Engineer: The surface this nanobody covers is mostly helical, with a loop near the start of the chain and many charged side chains among the nonpolar ones. It belongs to a bacterial carboxymuconolactone decarboxylase-like domain-containing protein.

The target sequence is: MTVWKQEPIAEYKEFIRAFPELSERFSELIGKIMSQPKLDKKHKELIILALLAAQQFESGFKFHVKEAQNWGASREEILEAVSLLLPYGNVSSFLKSIWWLKDLGVI

The starting nanobody is: QVQLVESGGGLVRTGGSLRLSCAASGSNRVIYAMKWYRQAPGLQREWIATIRTVGSIDYASSVEGRFTGSRENEETVYLYLNNLEPEDTAVYYCEVKYFAAYEDYWGQGTQVTVSS

Here is the predicted structure of the unmutated complex.
Amino acid sequence: MTVWKQEPIAEYKEFIRAFPELSERFSELIGKIMSQPKLDKKHKELIILALLAAQQFESGFKFHVKEAQNWGASREEILEAVSLLLPYGNVSSFLKSIWWLKDLGVI
Amino acid sequence: QVQLVESGGGLVRTGGSLRLSCAASGSNRVIYAMKWYRQAPGLQREWIATIRTVGSIDYASSVEGRFTGSRENEETVYLYLNNLEPEDTAVYYCEVKYFAAYEDYWGQGTQVTVSS
């Protein structure tokens, strides 16, 4: 059994504590979106981490880098996803993402 | 594939106690909550308790004070049924909810019968 169980990020845990019913519905919505069949889990996770990088959401980005790895994304695939920020995001988001990948030990 | 196994049901007299357990296996996803329901013959399934991985345990008013949920580990929960009455006779079901998952997973149920 591949082990990739990640606890929700601290921000999400506070969401659960404050809004138990709303967070349950939101978690189900995430599940429904992620279960759509045409784009596999790895590529969905690569898109998600790039979106979160563009928003400079560090904890979310780090969580989804690990999720991408759990679905088989290589170091090189993650770097390519992040590189798209250069022309289609911004330089500061790209540089932050490189720093965060170093913090995670990906690079 | 996900499997849920409920156990601990049986026949007890009024005023007796039972411990139900539910164990989930077959997934590498994080469990968000495990929920208990019951269904008496001819009635709709009734929510009993929700045991979340974060936060407090919620109970239906019909069992508050008599039933206590607890979490053994990430994949196993218990439901302690105390001061049982004939009205508690039902098949008790466990449901597991995985974080960021849409599909609901249910066990086959465990029968609880409370005699006079």

Analyst: All structures and outcomes here are computed, not measured. Numbering runs sequentially along each chain, without an antibody scheme. Each trial makes swaps in the template, the best binder so far, and is compared with it.

Engineer: What happens with Phe99 to Leu and Ala101 to Leu, in CDR3?

Analyst: The pair is predicted to be harmful. Leu99 keeps the ring's contacts with target Pro8 and Tyr12, and position 101 only grazes the target either way, so the contacts don't explain the loss.

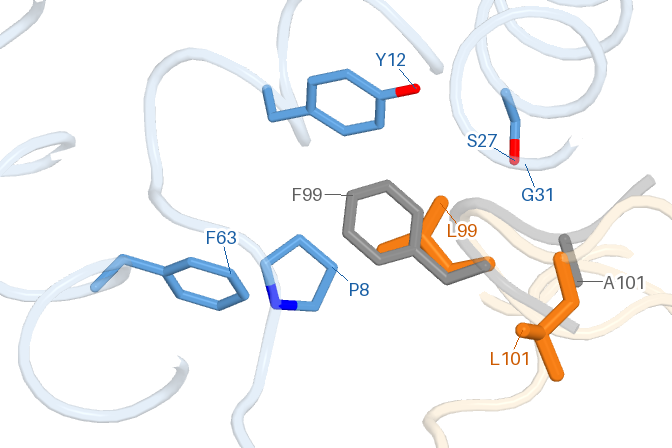
Phe99 to Leu and Ala101 to Leu, with old side chains gray, new ones orange, and target residues including Pro8, Tyr12 and Ser27 blue. The close-ups each come from a single predicted structure, whose polar contacts are dashed; the description keeps to bonds found in a majority of the models.

Engineer: And Val54 to Trp, in CDR2?

Analyst: This swap is predicted to stabilize the complex. Valine rests against target Lys13 and Ile16; tryptophan keeps both and also reaches Glu7 and Pro8. Its broad ring probably helps by spanning helix and loop. Trp54 joins the template.

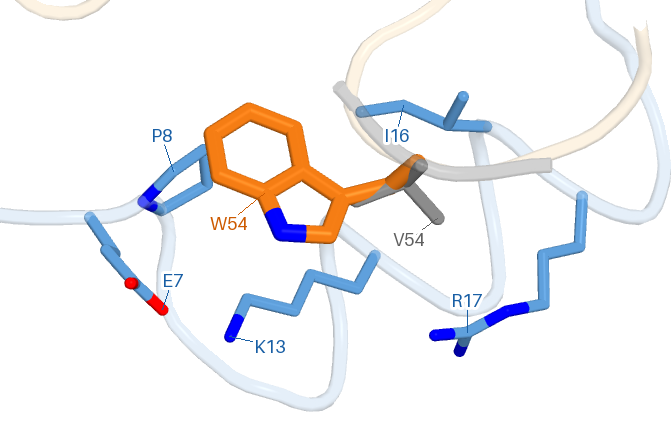
Val54 to Trp beside target Glu7, Pro8, Lys13 and Ile16.

Engineer: What about Trp54 to Ile with Gly55 to Tyr?

Analyst: The predicted effect is negative. Isoleucine covers only target Lys13 and Ile16, while tyrosine, like the glycine, hardly meets target Arg17. Losing the loop contacts is a plausible cause, though the swaps aren't separated.

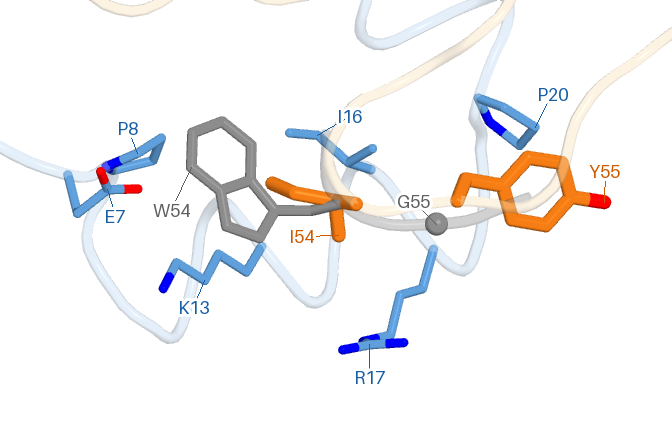
Trp54 to Ile and Gly55 to Tyr near target Pro8, Lys13, Ile16 and Arg17.

Engineer: How does Tyr32 to Leu, in CDR1, fare with Trp54 to Thr?

Analyst: Together they are predicted to destabilize the complex severely. Tyr32 lies against target Ile16 and Glu24, hydrogen bonding to Ser23 and the backbone of Pro20 and Glu24. The variant has no reliable placement, so its contacts are unknown. Removing both aromatic rings may take away too much support.

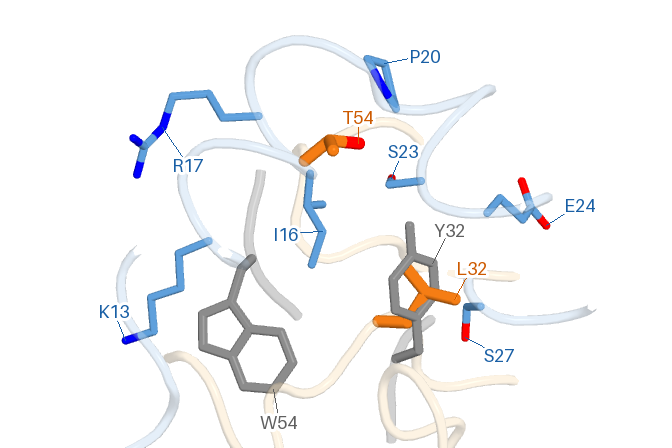
Tyr32 to Leu and Trp54 to Thr with target Lys13, Ile16, Ser23 and Glu24.

Engineer: Suppose we combine Arg52 to Lys in CDR2 and Tyr102 to Trp in CDR3?

Analyst: That is predicted to be harmful. Lysine still touches target Pro20 but loses the salt bridge to Glu21, perhaps through shorter reach. Trp102 stays on target Gly31 and Lys32, trading packing against Ser35 for a hydrogen bond, and binder Asn28 gains contact with target Val3. Either swap could be responsible.

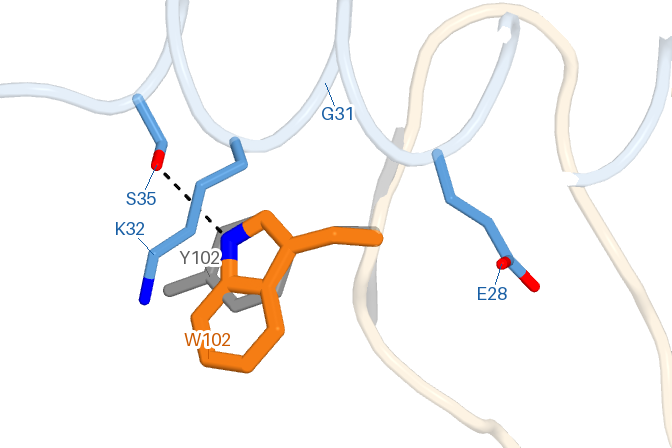
Tyr102 to Trp beside target Gly31, Lys32 and Ser35.

Engineer: What does Arg29 to Tyr do in CDR1?

Analyst: Its predicted effect is negative. Arginine sits near the similarly charged target Lys41, whereas tyrosine meets Phe63 and hydrogen bonds to Glu67. That looks attractive locally, but the binder shifts. Its Asn28 gains target Gln6, its Val30 trades target Lys5 for Lys13, and its Tyr32 loses hydrogen bonds to target Ser23 and Glu24. The rearrangement may cost more than it gains.

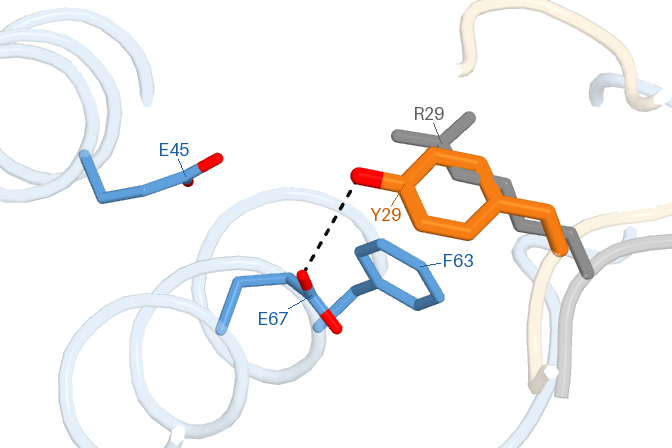
Arg29 to Tyr near target Glu45, Phe63 and Glu67, with the old binder laid onto the new pose.

Engineer: And Phe99 to Tyr with Tyr102 to Gln?

Analyst: These are predicted to destabilize the complex. Position 99 keeps target Tyr12 but loses Pro8. Gln102 hydrogen bonds to target Ser35 but gives up Gly31 and Lys32. Reduced packing at either position could account for it.

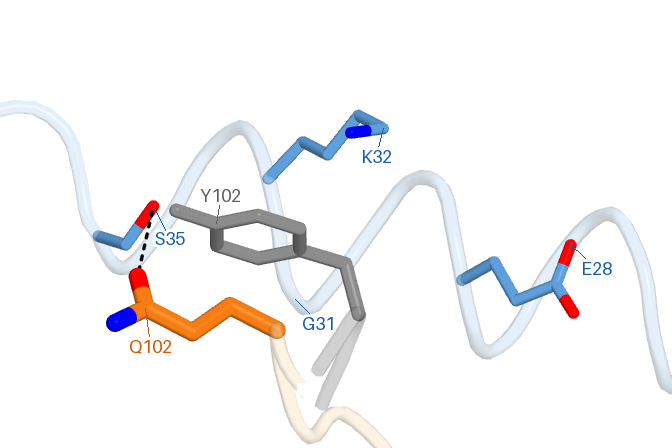
Tyr102 to Gln alongside target Gly31, Lys32 and Ser35.

Engineer: What comes of Tyr32 to Leu with Ala100 to Arg, in CDR3?

Analyst: The combination is predicted to be helpful. Arg100 retains alanine's backbone hydrogen bond to target Ser27 and contact with Ile30, then extends to Phe63 and forms salt bridges with Glu45 and Glu67. A long chain with a positive tip suits nonpolar surface bordered by acids. Binder Lys97 also gains packing with target Glu24, and binder Phe99 with target Phe63. Leu32 loses tyrosine's hydrogen bonds and only skims the target, so arginine seems the likelier contributor, though this trial alone can't show it. Both swaps enter the template.

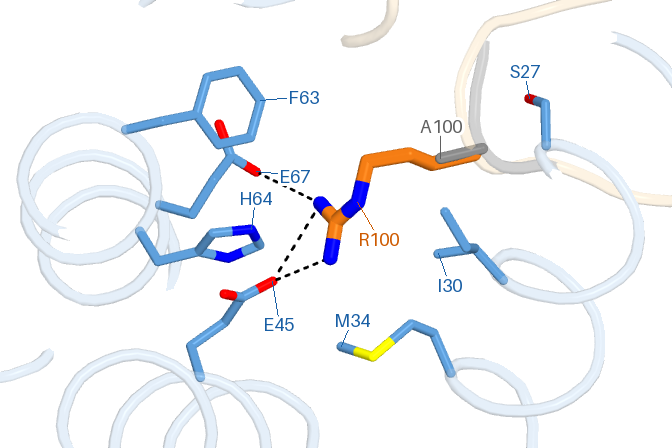
Ala100 to Arg among target Ser27, Ile30, Glu45, Phe63 and Glu67.

Engineer: How about Arg29 to Asn?

Analyst: It is predicted to be very harmful, leaving no trustworthy binding arrangement. Arg29 only brushes target Lys5 and Lys41 in the template, so its contacts don't explain such a large effect.

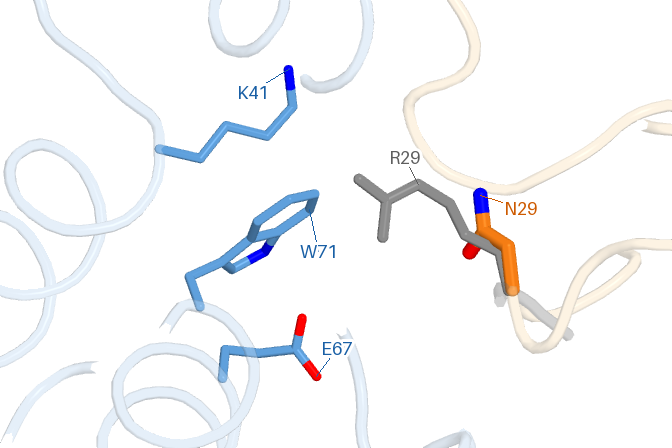
Arg29 to Asn near target Lys41, Glu67 and Trp71, with the variant laid onto the earlier design's pose.

Engineer: And Arg100 to Ala?

Analyst: The predicted effect is strongly negative, and the binder's position becomes uncertain. Alanine cannot make arginine's salt bridges to target Glu45 and Glu67. This single swap isolates Arg100 as important, at least with leucine at binder position 32.

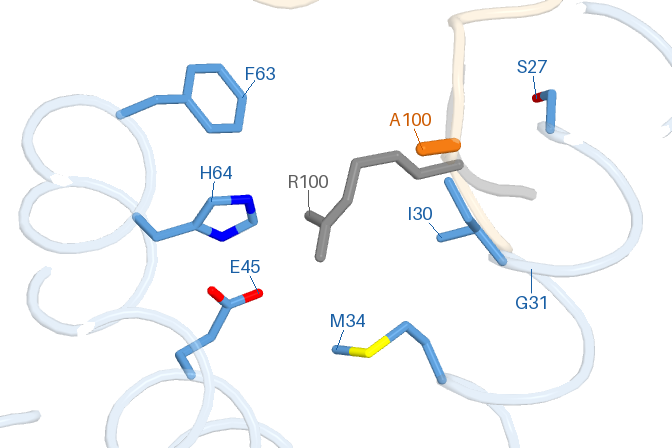
Arg100 to Ala with target Ser27, Ile30, Glu45 and Phe63.

Engineer: What about Arg100 to Pro with Tyr102 to Phe?

Analyst: They are predicted to destabilize the complex greatly. Proline makes no lasting target contact, and it lacks both arginine's charge and a backbone NH. Position 102 moves from target Glu28, Gly31 and Lys32 to Met34 and Lys41, while binder Lys97 leaves target Glu24 and Arg25. This suggests CDR3 is displaced.

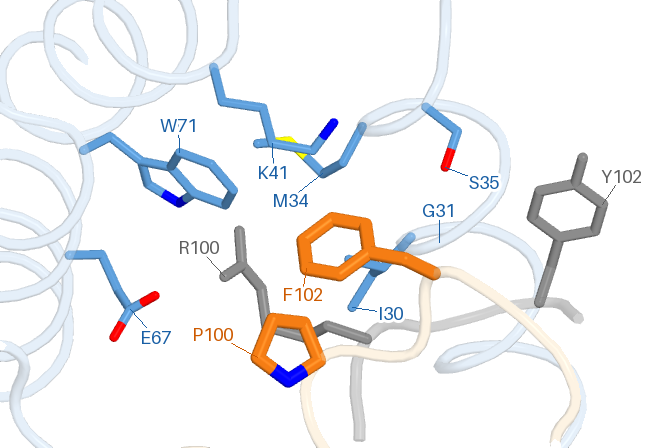
Arg100 to Pro and Tyr102 to Phe near target Ile30, Gly31, Met34 and Lys41.

Engineer: In CDR1, what follows from Val30 to Ile and Leu32 to Tyr?

Analyst: This pair is predicted to be harmful. Tyr32 recovers packing along the helix and hydrogen bonds to target Ser23 and the Glu24 backbone. Position 30 keeps target Lys5 but exchanges Glu7 for Gln6, and binder Lys97 loses its packing against target Glu24. Neither swap can be singled out, but added hydrogen bonds clearly don't guarantee a better prediction.

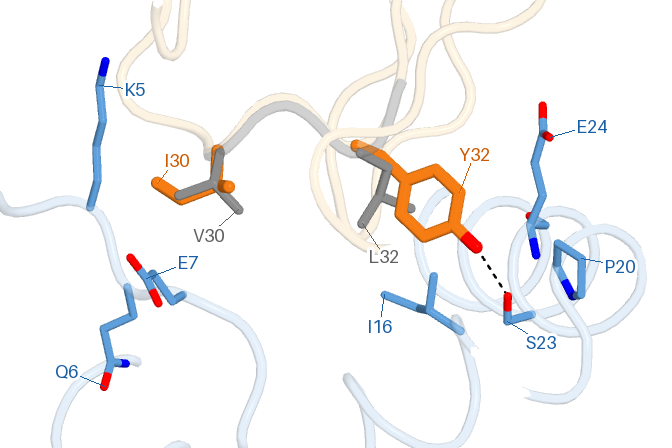
Val30 to Ile and Leu32 to Tyr beside target Lys5, Gln6, Ser23 and Glu24.

Engineer: And Leu32 to Ile with Trp54 to Ile?

Analyst: Here the predicted effect is negative. Position 32 remains scarcely engaged. Ile54 keeps target Lys13 and Ile16 and adds Arg17, but loses Glu7 and Pro8, while binder Glu74 comes near the similarly charged target Glu7. This again fits a benefit from tryptophan reaching the loop.

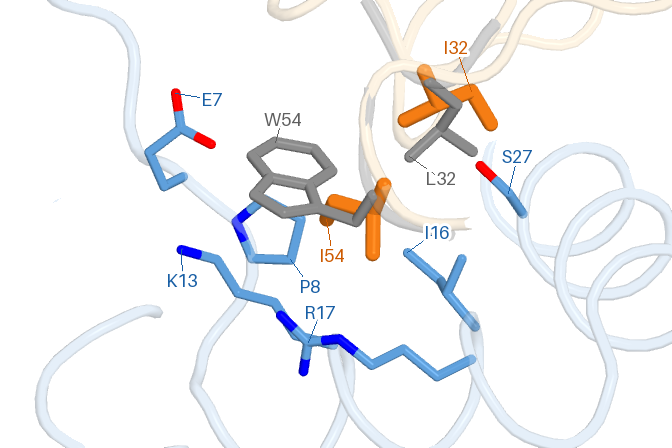
Leu32 to Ile and Trp54 to Ile with target Glu7, Pro8, Ile16, Arg17 and Ser27.

Engineer: What does Asn28 to Phe do in CDR1?

Analyst: It is predicted to be harmless, with essentially no change. Asparagine grazes target Lys5, while phenylalanine lies against Val3 and Trp71. That extra contact brings no evident benefit, so the template keeps Asn28.

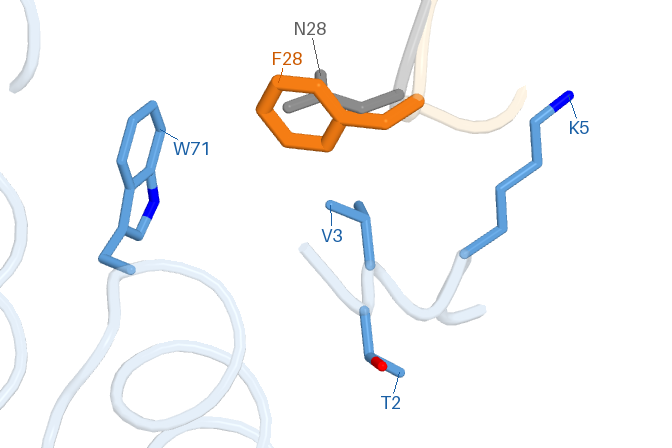
Asn28 to Phe near target Val3, Lys5 and Trp71.

Engineer: How does Arg100 to Gln fare?

Analyst: The swap is predicted to destabilize the complex sharply, and no dependable pose emerges. Glutamine is polar but shorter and uncharged. Like alanine and proline, it cannot form salt bridges with target Glu45 and Glu67, which suggests this position needs charge, reach or both.

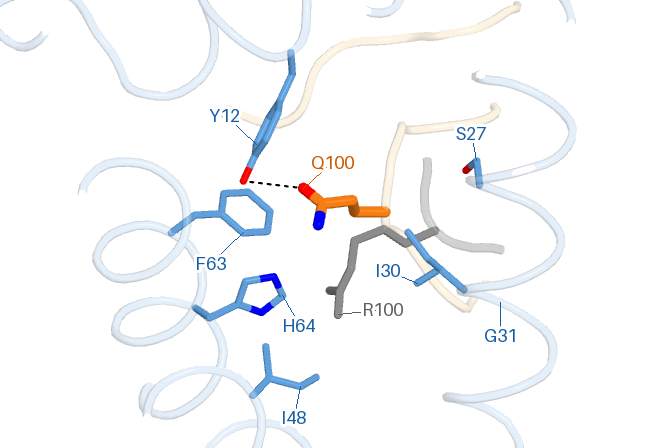
Arg100 to Gln among target Ser27, Ile30, Ile48 and Phe63.

Engineer: What about Lys97 to His with Tyr102 to Gln, both in CDR3?

Analyst: Their predicted effect is negative. Histidine, shorter and mostly neutral, keeps target Glu24 but loses lysine's salt bridge to Glu28. Gln102 retains target Gly31 and Lys32 but also leaves Glu28. A looser hold on that acid, through either swap, may be the cause.

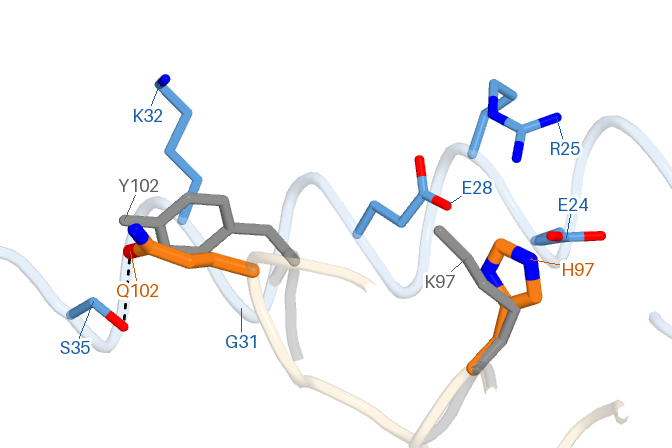
Lys97 to His and Tyr102 to Gln beside target Glu24, Glu28, Gly31 and Lys32.

Engineer: And Lys35 to Asn, in CDR1, with Phe99 to Trp?

Analyst: The two are predicted to be harmful. Asn35 has no consistent contact, escaping the positive target Arg25 but forfeiting the salt bridge to Glu24. Trp99 keeps target Pro8, Tyr12 and Phe63, adding Glu7 and a hydrogen bond to Tyr12, yet binder Arg100 loses its bridge to target Glu45. The lost charge pairs may outweigh the larger ring's gains.

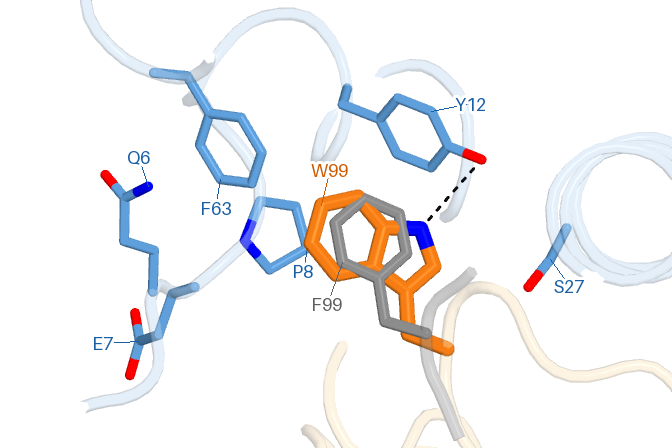
Phe99 to Trp with target Glu7, Pro8, Tyr12 and Phe63.

Engineer: Which design comes out best overall?

Analyst: The template carrying Tyr32 to Leu, Val54 to Trp and Ala100 to Arg. It is predicted to be far better than the starting nanobody, with moderate confidence in the modelled interface.

Its sequence is: QVQLVESGGGLVRTGGSLRLSCAASGSNRVILAMKWYRQAPGLQREWIATIRTWGSIDYASSVEGRFTGSRENEETVYLYLNNLEPEDTAVYYCEVKYFRAYEDYWGQGTQVTVSS

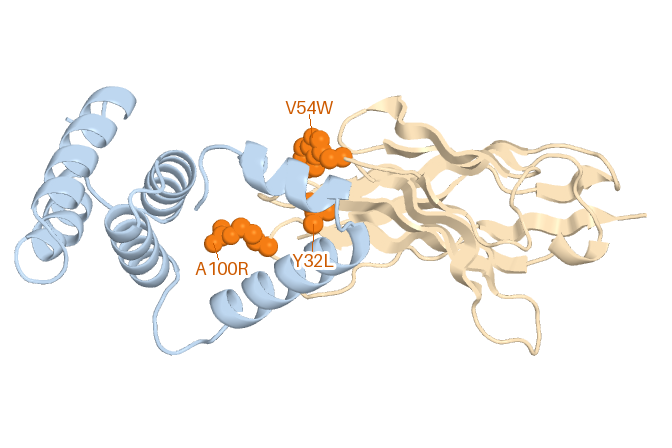
The whole final complex, target pale blue and binder pale orange, with the changed side chains Leu32, Trp54 and Arg100 as orange spheres.

Engineer: So what does this target want from a binder?

Analyst: The predictions most clearly favor a long, positive arginine at binder position 100, crossing target Ile30 and Phe63 to Glu45 and Glu67, and a broad tryptophan at 54, spanning target Glu7, Pro8, Lys13 and Ile16.

Paired swaps give less certain support for keeping binder Phe99 on target Pro8 and Tyr12, and binder Tyr102 on target Gly31 and Lys32. The same goes for the binder's positive Lys35, Arg52 and Lys97, which pair with target Glu24, Glu21 and Glu28 respectively.

The predictions disfavor shrinking binder positions 54 or 100, giving up those salt bridges, or replacing binder Arg29 with tyrosine or asparagine, despite its sparse contacts. Leucine at binder position 32 is favored only in the company of Arg100.